# Mutating a minibinder against a Pseudomonas thioesterase

Target thioesterase: MSNLLEFRFFVEPSWMDNYGHMTATRYVTVFDDCSIKLLKFYGLGKDYQQKSNCGFFTVDLRTQFLRELKEGEPLVVTARIVEVGHKKVITYYEMIRQSDNTLAATHAQITVHVDLQTRRSIPMPETARVTLEEALQEHSESPLPGDIFSSMLSEKS

Starting binder: MTEEELKQKVIREIIEFFRRRGLEITKEELEELFREVVRKYGHMSHKDLLIVLVPRAFRKVMNRNGLTDPDLNEELMKVGYGVID

Modelled complex:
Amino acid sequence: MSNLLEFRFFVEPSWMDNYGHMTATRYVTVFDDCSIKLLKFYGLGKDYQQKSNCGFFTVDLRTQFLRELKEGEPLVVTARIVEVGHKKVITYYEMIRQSDNTLAATHAQITVHVDLQTRRSIPMPETARVTLEEALQEHSESPLPGDIFSSMLSEKS
Amino acid sequence: MTEEELKQKVIREIIEFFRRRGLEITKEELEELFREVVRKYGHMSHKDLLIVLVPRAFRKVMNRNGLTDPDLNEELMKVGYGVID
Repeated sequence: MSNLLEFRFFVEPSWMDNYGHMTATRYVTVFDDCSIKLLKFYGLGKDYQQKSNCGFFTVDLRTQFLRELKEGEPLVVTARIVEVGHKKVITYYEMIRQSDNTLAATHAQITVHVDLQTRRSIPMPETARVTLEEALQEHSESPLPGDIFSSMLSEKS
Repeated sequence: MTEEELKQKVIREIIEFFRRRGLEITKEELEELFREVVRKYGHMSHKDLLIVLVPRAFRKVMNRNGLTDPDLNEELMKVGYGVID
């Protein structure tokens, strides 16, 4: 049983390029939708924004496209937290074609907690941080690919 | 409203929220979850401890039922913030 979040999609006709394959921007859109769903799942969606006047903004991402996808293919995107800082969260996703269980794409994303009035990054309230840290602990029971994040992860020595 | 009265109100709202949707969590389970929150994060204010309780309760119900429903948590958090504030 996976400890990771799973989100399901079908490749839609409108996502196709002239060659009948899903375009790169649509992979990224699906991953970004999953990042929003992840935040909602941990209570950091719209009602958090309204109450705290803070939100999470994407500041960096990396997508690797490994297989072409065709209209109608069933997809699962796994989602996990891989790092929780005072102001940032790093998340990782794998897009899997369900028909043959093939890894079609990977995605890593850095989001920062922002005060919506000042537009500056600020630490999360402790309530949010502990919720995300607990999720990180649950997700860490599943292995990560070793080198996907080398350019994105914090390098403190 | 006293801290105990607020806690009991939050617990009742969580139970009713899930009951209306055919899902269950008992008062006993929520009291135990809250005790765990207090043991781990007892430095936080009472209201903040209740804010932490809500998503913990959500995850417990989701995990027990094999569900992943982000929109449902948004609805629950709206109820929780409404009661706690």

Every structure shown, and every gain, loss or neutral effect reported, was estimated by computation rather than measured.

## Lysine in place of Glu74, arginine in place of Met77

In the binder's fourth helix, Glu74 touched target Lys40, Gly45 and Lys46 and hydrogen-bonded to the backbone of that last residue, while binder Met77 lay against target Gly43. The calculation strongly disfavored this mutant, and the starting binder remained the working design. No reliable pose emerged. Added positive charge near target lysines may have been unwelcome, but the two mutations could not be judged separately.

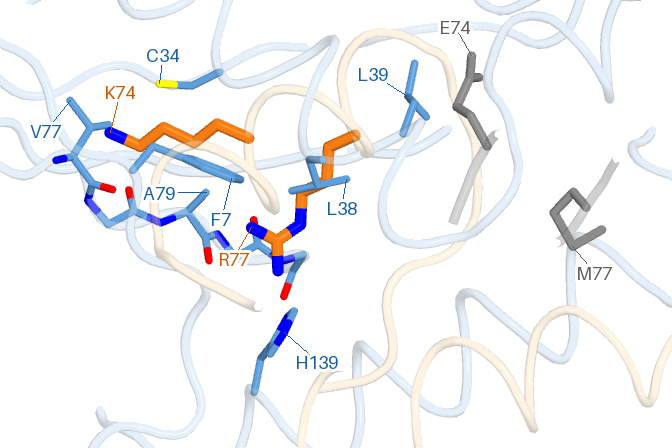
Lysine in place of Glu74 and arginine in place of Met77, overlaid on the earlier pose, with old side chains gray, new ones orange and target residues, including Phe7, Leu38 and Leu39, blue. These views use one predicted model apiece and draw its polar contacts as dashes; a bond that most other predictions lack is treated as absent in the text.

## Valine in place of Ile51, tyrosine in place of Asp69

Binder Ile51, in the third helix, contacted target Thr127, and the binder's loop residue Asp69 grazed target Phe41. Predicted affinity fell sharply, and the complex became uncertain. Either a shortened hydrophobic contact or a bulky ring in the loop could have been responsible.

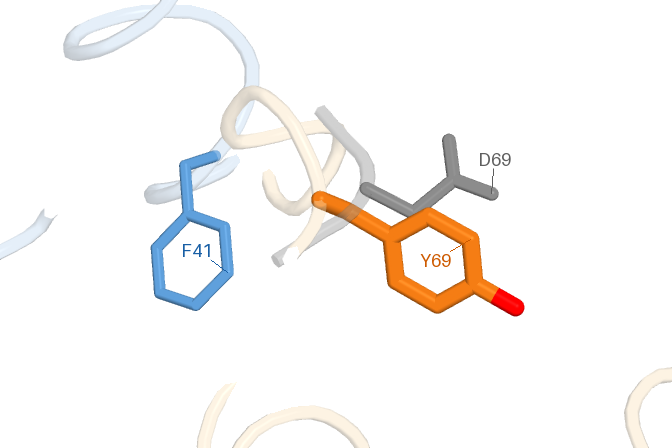
Tyrosine in place of Asp69, overlaid on the earlier pose, with target Phe41.

## Serine in place of Met44, arginine in place of Pro70

From a binder loop, Met44 reached target Glu126, Thr127 and Val130. Binder Pro70, in the fourth helix, nestled among target Phe7, Lys37, Lys40 and Phe41. The mutant ranked far worse and could not be placed with confidence. Trading two nonpolar side chains for polar ones plausibly undermined packing.

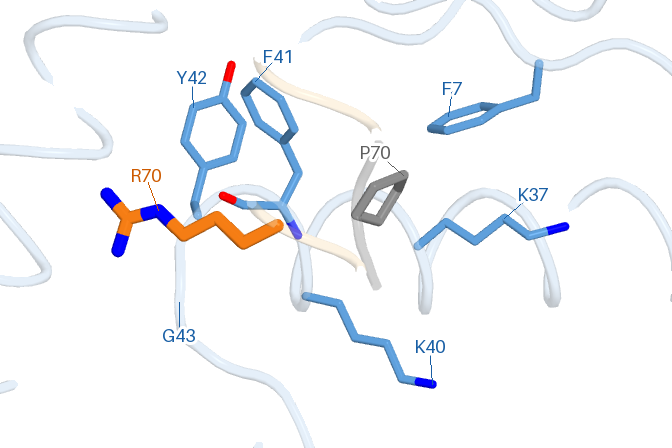
Arginine in place of Pro70, with target Phe7, Lys37, Lys40 and Phe41.

## Asparagine in place of Met77

This single mutation altered the binder's contact with target Gly43. The predicted effect was strongly negative, with no dependable pose. Glycine leaves backbone exposed, and a long nonpolar side chain probably covered it better than a short amide could.

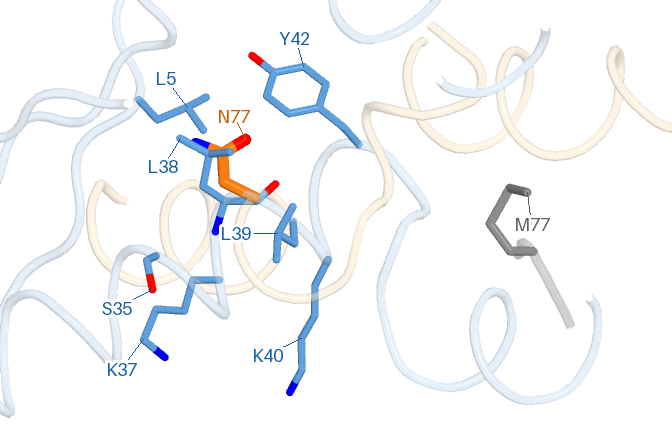
Asparagine in place of Met77, overlaid on the earlier pose, with target residues including Lys37, Lys40 and Tyr42.

## Arginine in place of Glu74

Binder Glu74, hydrogen-bonded to the backbone of target Lys46, was now changed alone. The mutation was predicted to weaken binding greatly, and the binder's position was unresolved. Arginine cannot accept a hydrogen bond as glutamate does, and nearby target lysines may have repelled it.

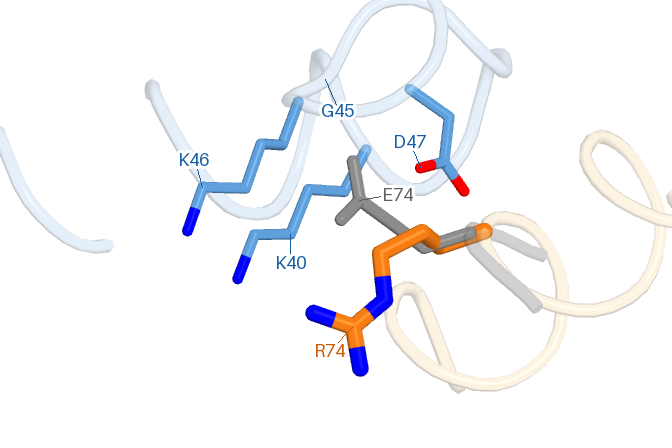
Arginine in place of Glu74, with target Lys40, Gly45, Lys46 and Asp47.

## Isoleucine in place of His43, asparagine in place of Arg59

The binder's loop residue His43 hydrogen-bonded to target Glu126. Binder Arg59, in the third helix, rested on target Phe41 and Tyr42 and formed a salt bridge with target Glu134. The pair was heavily disfavored, leaving no trustworthy complex. Isoleucine has no side-chain donor and asparagine lacks arginine's reach and charge, so either could have cost an anchor.

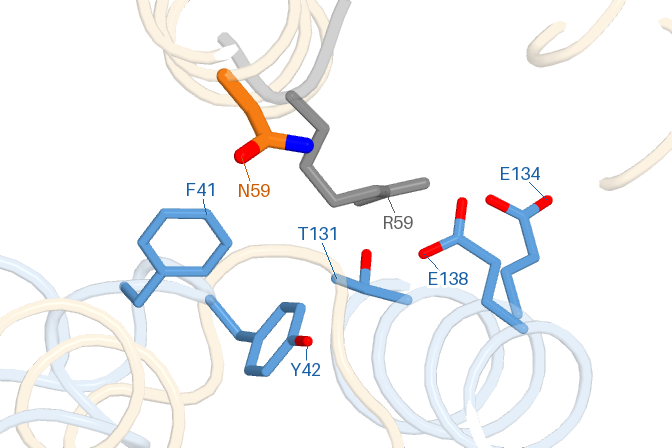
Asparagine in place of Arg59, overlaid on the earlier pose, with target Phe41, Tyr42 and Glu134.

## Tyrosine in place of Glu74

The binder's glutamate sat against target Lys40, Gly45 and Lys46. With tyrosine there, predicted affinity fell steeply. The ring touched target Asp47 instead, and the backbone hydrogen bond vanished. Elsewhere, binder Asn63 gained a hydrogen bond to target Glu138, and binder Asp85 stopped packing against target Lys51. The new contacts apparently could not replace the glutamate's.

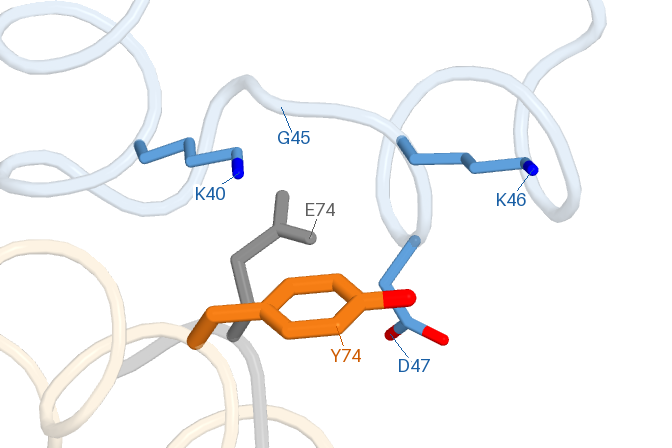
Tyrosine in place of Glu74, with target Lys40, Gly45, Lys46 and Asp47.

## Glutamate in place of Lys78

Binder Lys78, in the fourth helix, leaned on target Asp47. The predicted effect was about neutral, and the mutation was not kept. Glutamate still touched that aspartate despite their like charges, while binder Asp85 lost its packing against target Lys51. Charge at this position seemed to matter little.

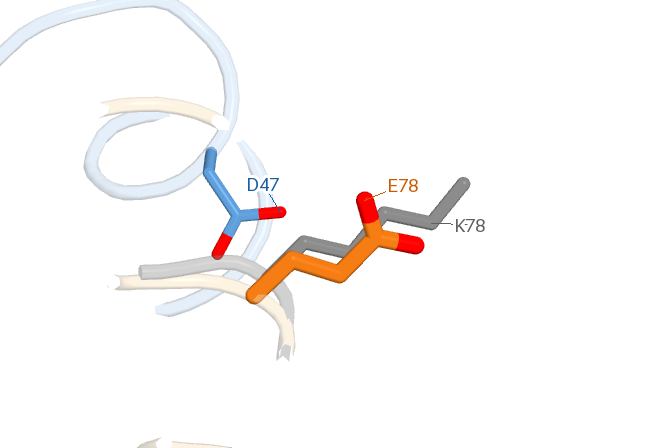
Glutamate in place of Lys78, with target Asp47.

## Leucine in place of Met44

Binder Met44 spanned target Glu126, Thr127 and Val130. The leucine mutant ranked worse. Of those three contacts only the first survived, and packing between binder Asp85 and target Lys51 also disappeared. The shorter, branched side chain probably could not stretch across the patch.

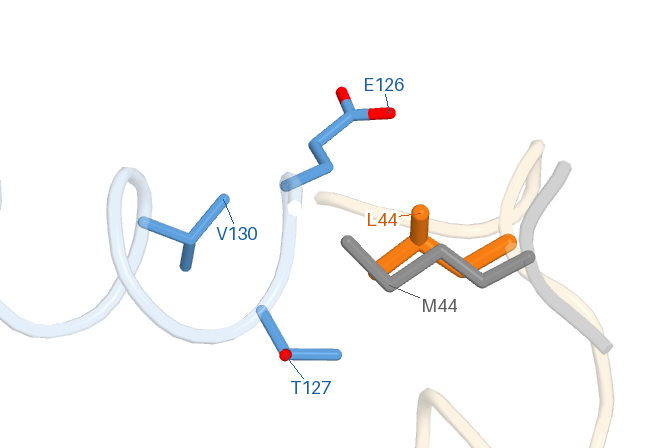
Leucine in place of Met44, with target Glu126, Thr127 and Val130.

## Valine in place of Met62, alanine in place of Glu74

Binder Met62, in the third helix, touched target Phe41, while binder Glu74 held the backbone of target Lys46. The calculation strongly disfavored the combination. Valine made no consistent contact, and alanine reached only target Lys40. Binder Arg59 lost its aromatic packing and binder Asn73 one backbone hydrogen bond, although binder Lys78 gained a salt bridge to target Asp47. Shrinking both side chains seemingly loosened their neighbors too.

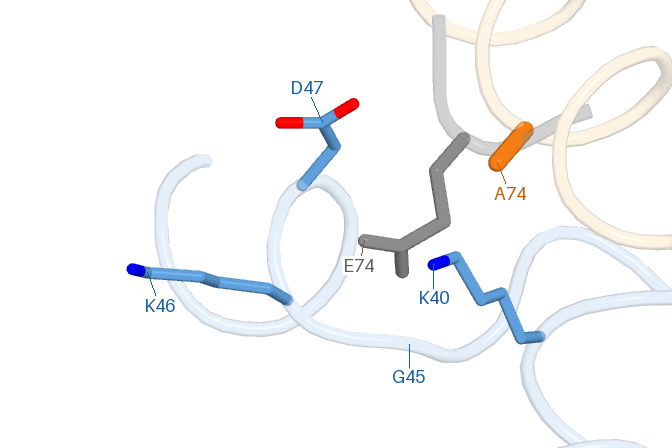
Alanine in place of Glu74, with target Lys40, Gly45, Lys46 and Asp47.

## Phenylalanine in place of Tyr41, alanine in place of Val52

Binder Tyr41, in the second helix, contacted target Val130 and hydrogen-bonded to target Glu134. Binder Val52, in the third, touched target Thr127 and Val130. Binding was predicted to weaken greatly, and no convincing pose was found. The missing hydroxyl, the reduced nonpolar surface or both might explain this.

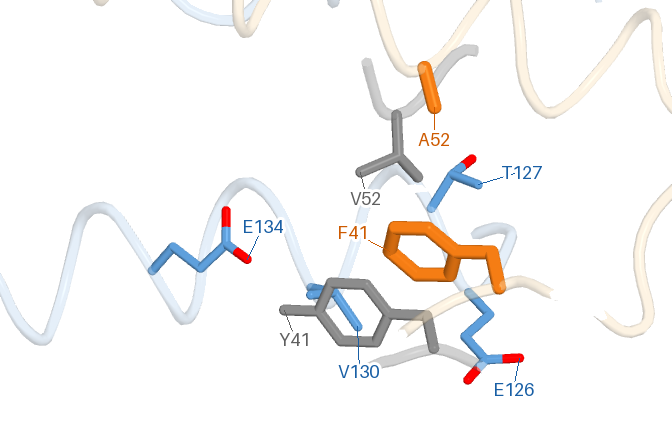
Phenylalanine in place of Tyr41 and alanine in place of Val52, with target Thr127, Val130 and Glu134.

## Lysine in place of Arg56

In the binder's third helix, Arg56 formed a salt bridge with target Glu134. Predicted affinity rose, and this mutant became the working design. Lysine kept the bridge, while binder Asp85 no longer packed against target Lys51. These contacts did not explain the gain.

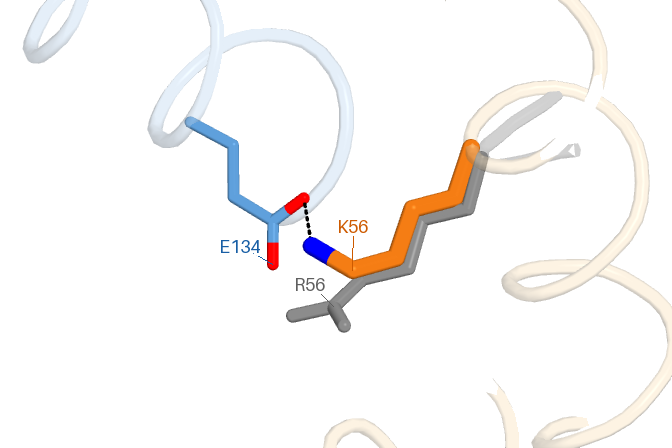
Lysine in place of Arg56, with target Glu134.

## Phenylalanine in place of Met62

Binder Met62 lay against target Phe41. The mutant ranked worse than the new working design, even though phenylalanine retained that contact and added target Leu5. A rigid ring perhaps fitted less comfortably than flexible methionine, but the contacts revealed no clear cause.

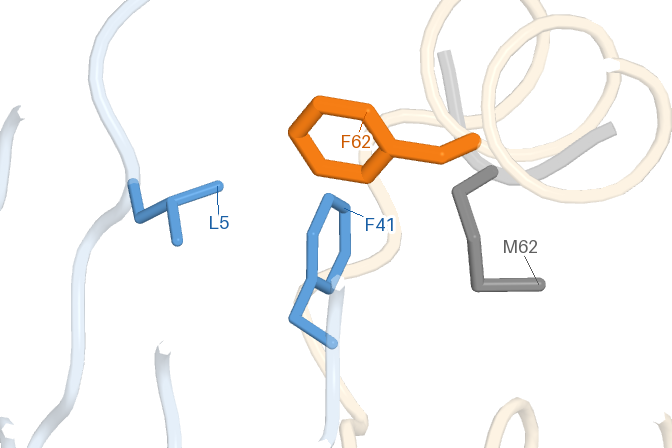
Phenylalanine in place of Met62, with target Leu5 and Phe41.

## Leucine in place of Tyr41

Binder Tyr41 engaged target Val130 and Glu134. The predicted effect of replacing it was strongly negative, and the pose became unreliable. Like phenylalanine earlier, leucine lacked the hydroxyl, suggesting that the hydrogen bond to target Glu134 mattered, although here the ring was lost too.

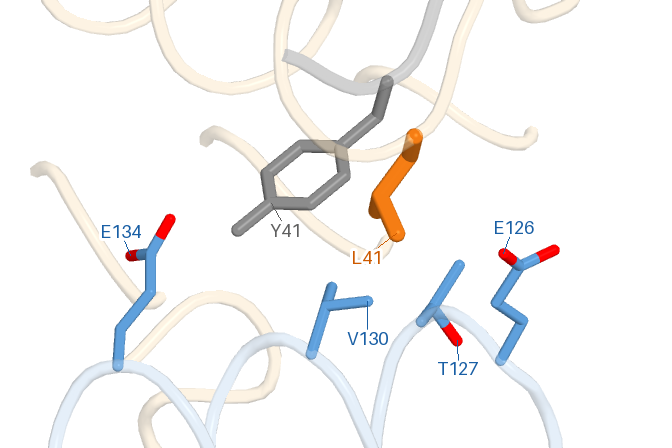
Leucine in place of Tyr41, overlaid on the earlier pose, with target Val130 and Glu134.

## Asparagine in place of Asp71

Binder Asp71, in the fourth helix, made a salt bridge with target Lys40. The calculation disfavored the mutation. Asparagine hydrogen-bonded to the same lysine, and because the two side chains are similar in shape, the lost charge was the likely cause.

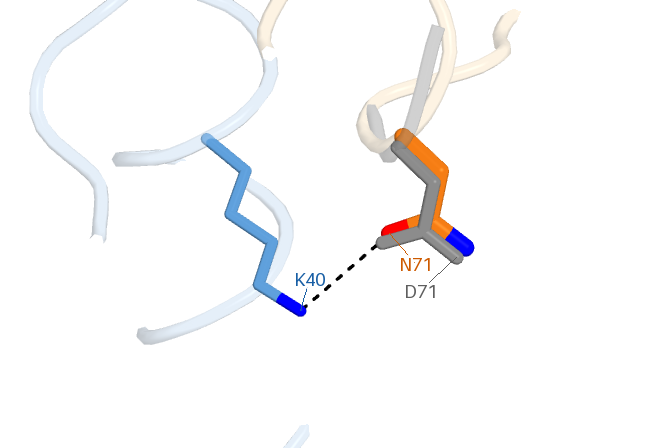
Asparagine in place of Asp71, with target Lys40.

## Tryptophan in place of Asp71, lysine in place of Tyr81

Binder Asp71 paired with target Lys40, and binder Tyr81, farther along the same helix, covered target Asp47 and Lys51. This mutant ranked far worse. Tryptophan lay against target Lys37 and Lys40 with no salt bridge, while the new lysine only brushed target Asp47, Tyr48 and Lys51. Lost charge pairing and poorer packing may both have contributed.

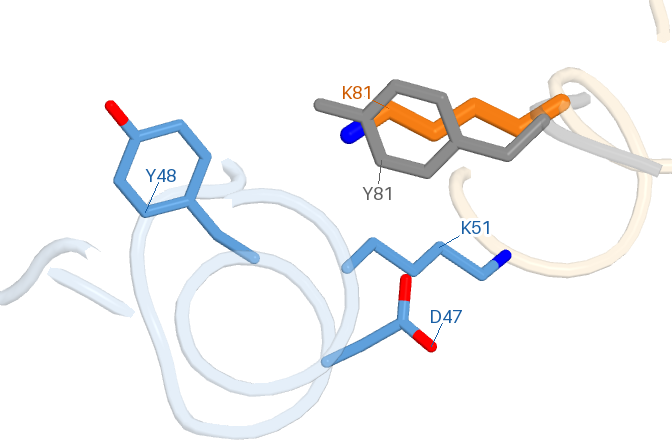
Lysine in place of Tyr81, with target Asp47, Tyr48 and Lys51.

## Threonine in place of Asn73, glutamate in place of Tyr81

In the fourth helix, binder Asn73 touched target Phe41 and hydrogen-bonded to the target backbone at Lys40 and Phe41, while binder Tyr81 contacted target Asp47 and Lys51. Predicted affinity fell. Threonine kept only the contacts with target Phe41, and glutamate formed a salt bridge with target Lys51. Among other shifts, binder Lys78 paired with target Asp47, but binder Met44 and Arg59 lost some packing, which may have outweighed the polar gains.

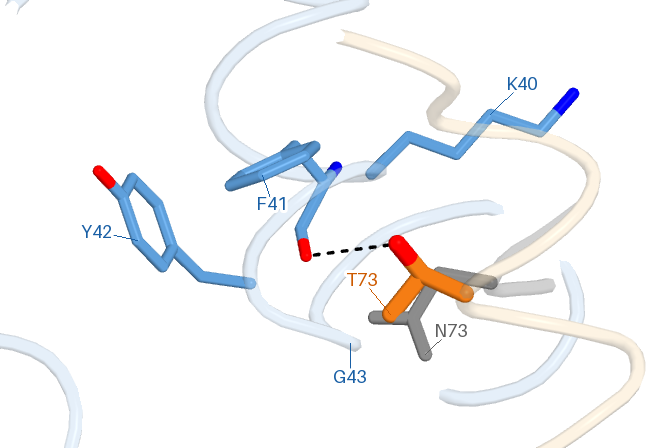
Threonine in place of Asn73, with target Lys40, Phe41, Tyr42 and Gly43.

## Leucine in place of Ile14, methionine in place of Asn73

Binder Ile14, in the first helix, had no consistent target contact, whereas binder Asn73 held the backbone of target Lys40 and Phe41. The pair was predicted to strengthen binding, and both mutations joined the working design. Leucine likewise made no stable contact. Methionine gave up the hydrogen bonds and settled across target Lys40, Phe41 and Gly43, while binder Glu74 lost contact with that lysine. Broader packing was a plausible reason, though neither mutation was tested alone.

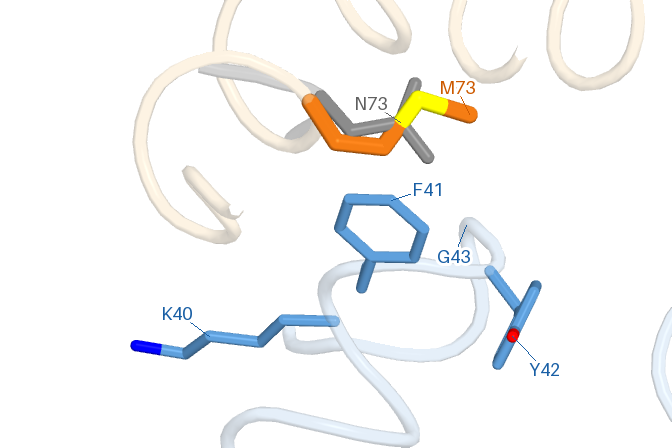
Methionine in place of Asn73, with target Lys40, Phe41, Tyr42 and Gly43.

## The final design and what the predictions favored

The best design carried leucine in place of Ile14, lysine in place of Arg56 and methionine in place of Asn73. It ranked far better than the start, with a confidently predicted interface.

Final binder: MTEEELKQKVIRELIEFFRRRGLEITKEELEELFREVVRKYGHMSHKDLLIVLVPKAFRKVMNRNGLTDPDLMEELMKVGYGVID

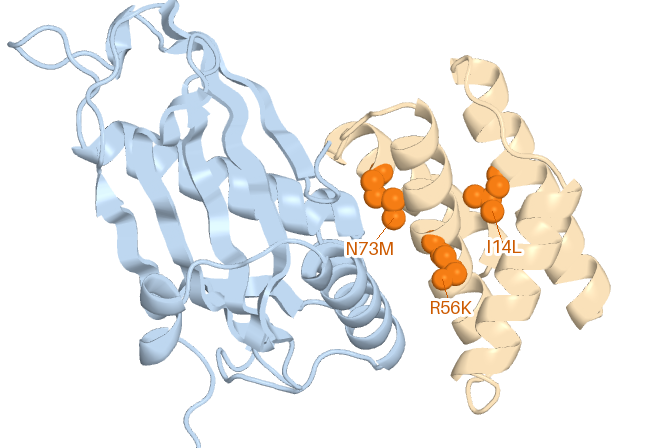
The final complex, with the target pale blue, the binder pale orange and side chains differing from the start as orange spheres.

Around target Phe41 and Gly43, the predictions favored flexible nonpolar packing, supplied by binder Met62, Met77 and probably Met73, alongside Pro70. Nearby they favored two binder acids: Asp71 for target Lys40, and Glu74 for the backbone around target Lys46. Along the target helix bearing Glu126 to Glu134, they favored the binder's long Met44, hydrogen-bonding Tyr41 and positively charged Lys56. Support for keeping binder His43, Ile51, Val52, Arg59, Pro70 and Tyr81 came only from double mutants.

The calculations argued against replacing binder Glu74 or Tyr41, neutralizing binder Asp71, shortening binder Met44, or putting a polar side chain at binder position 77 or a phenyl ring at 62. An added contact alone was no guarantee of higher predicted affinity.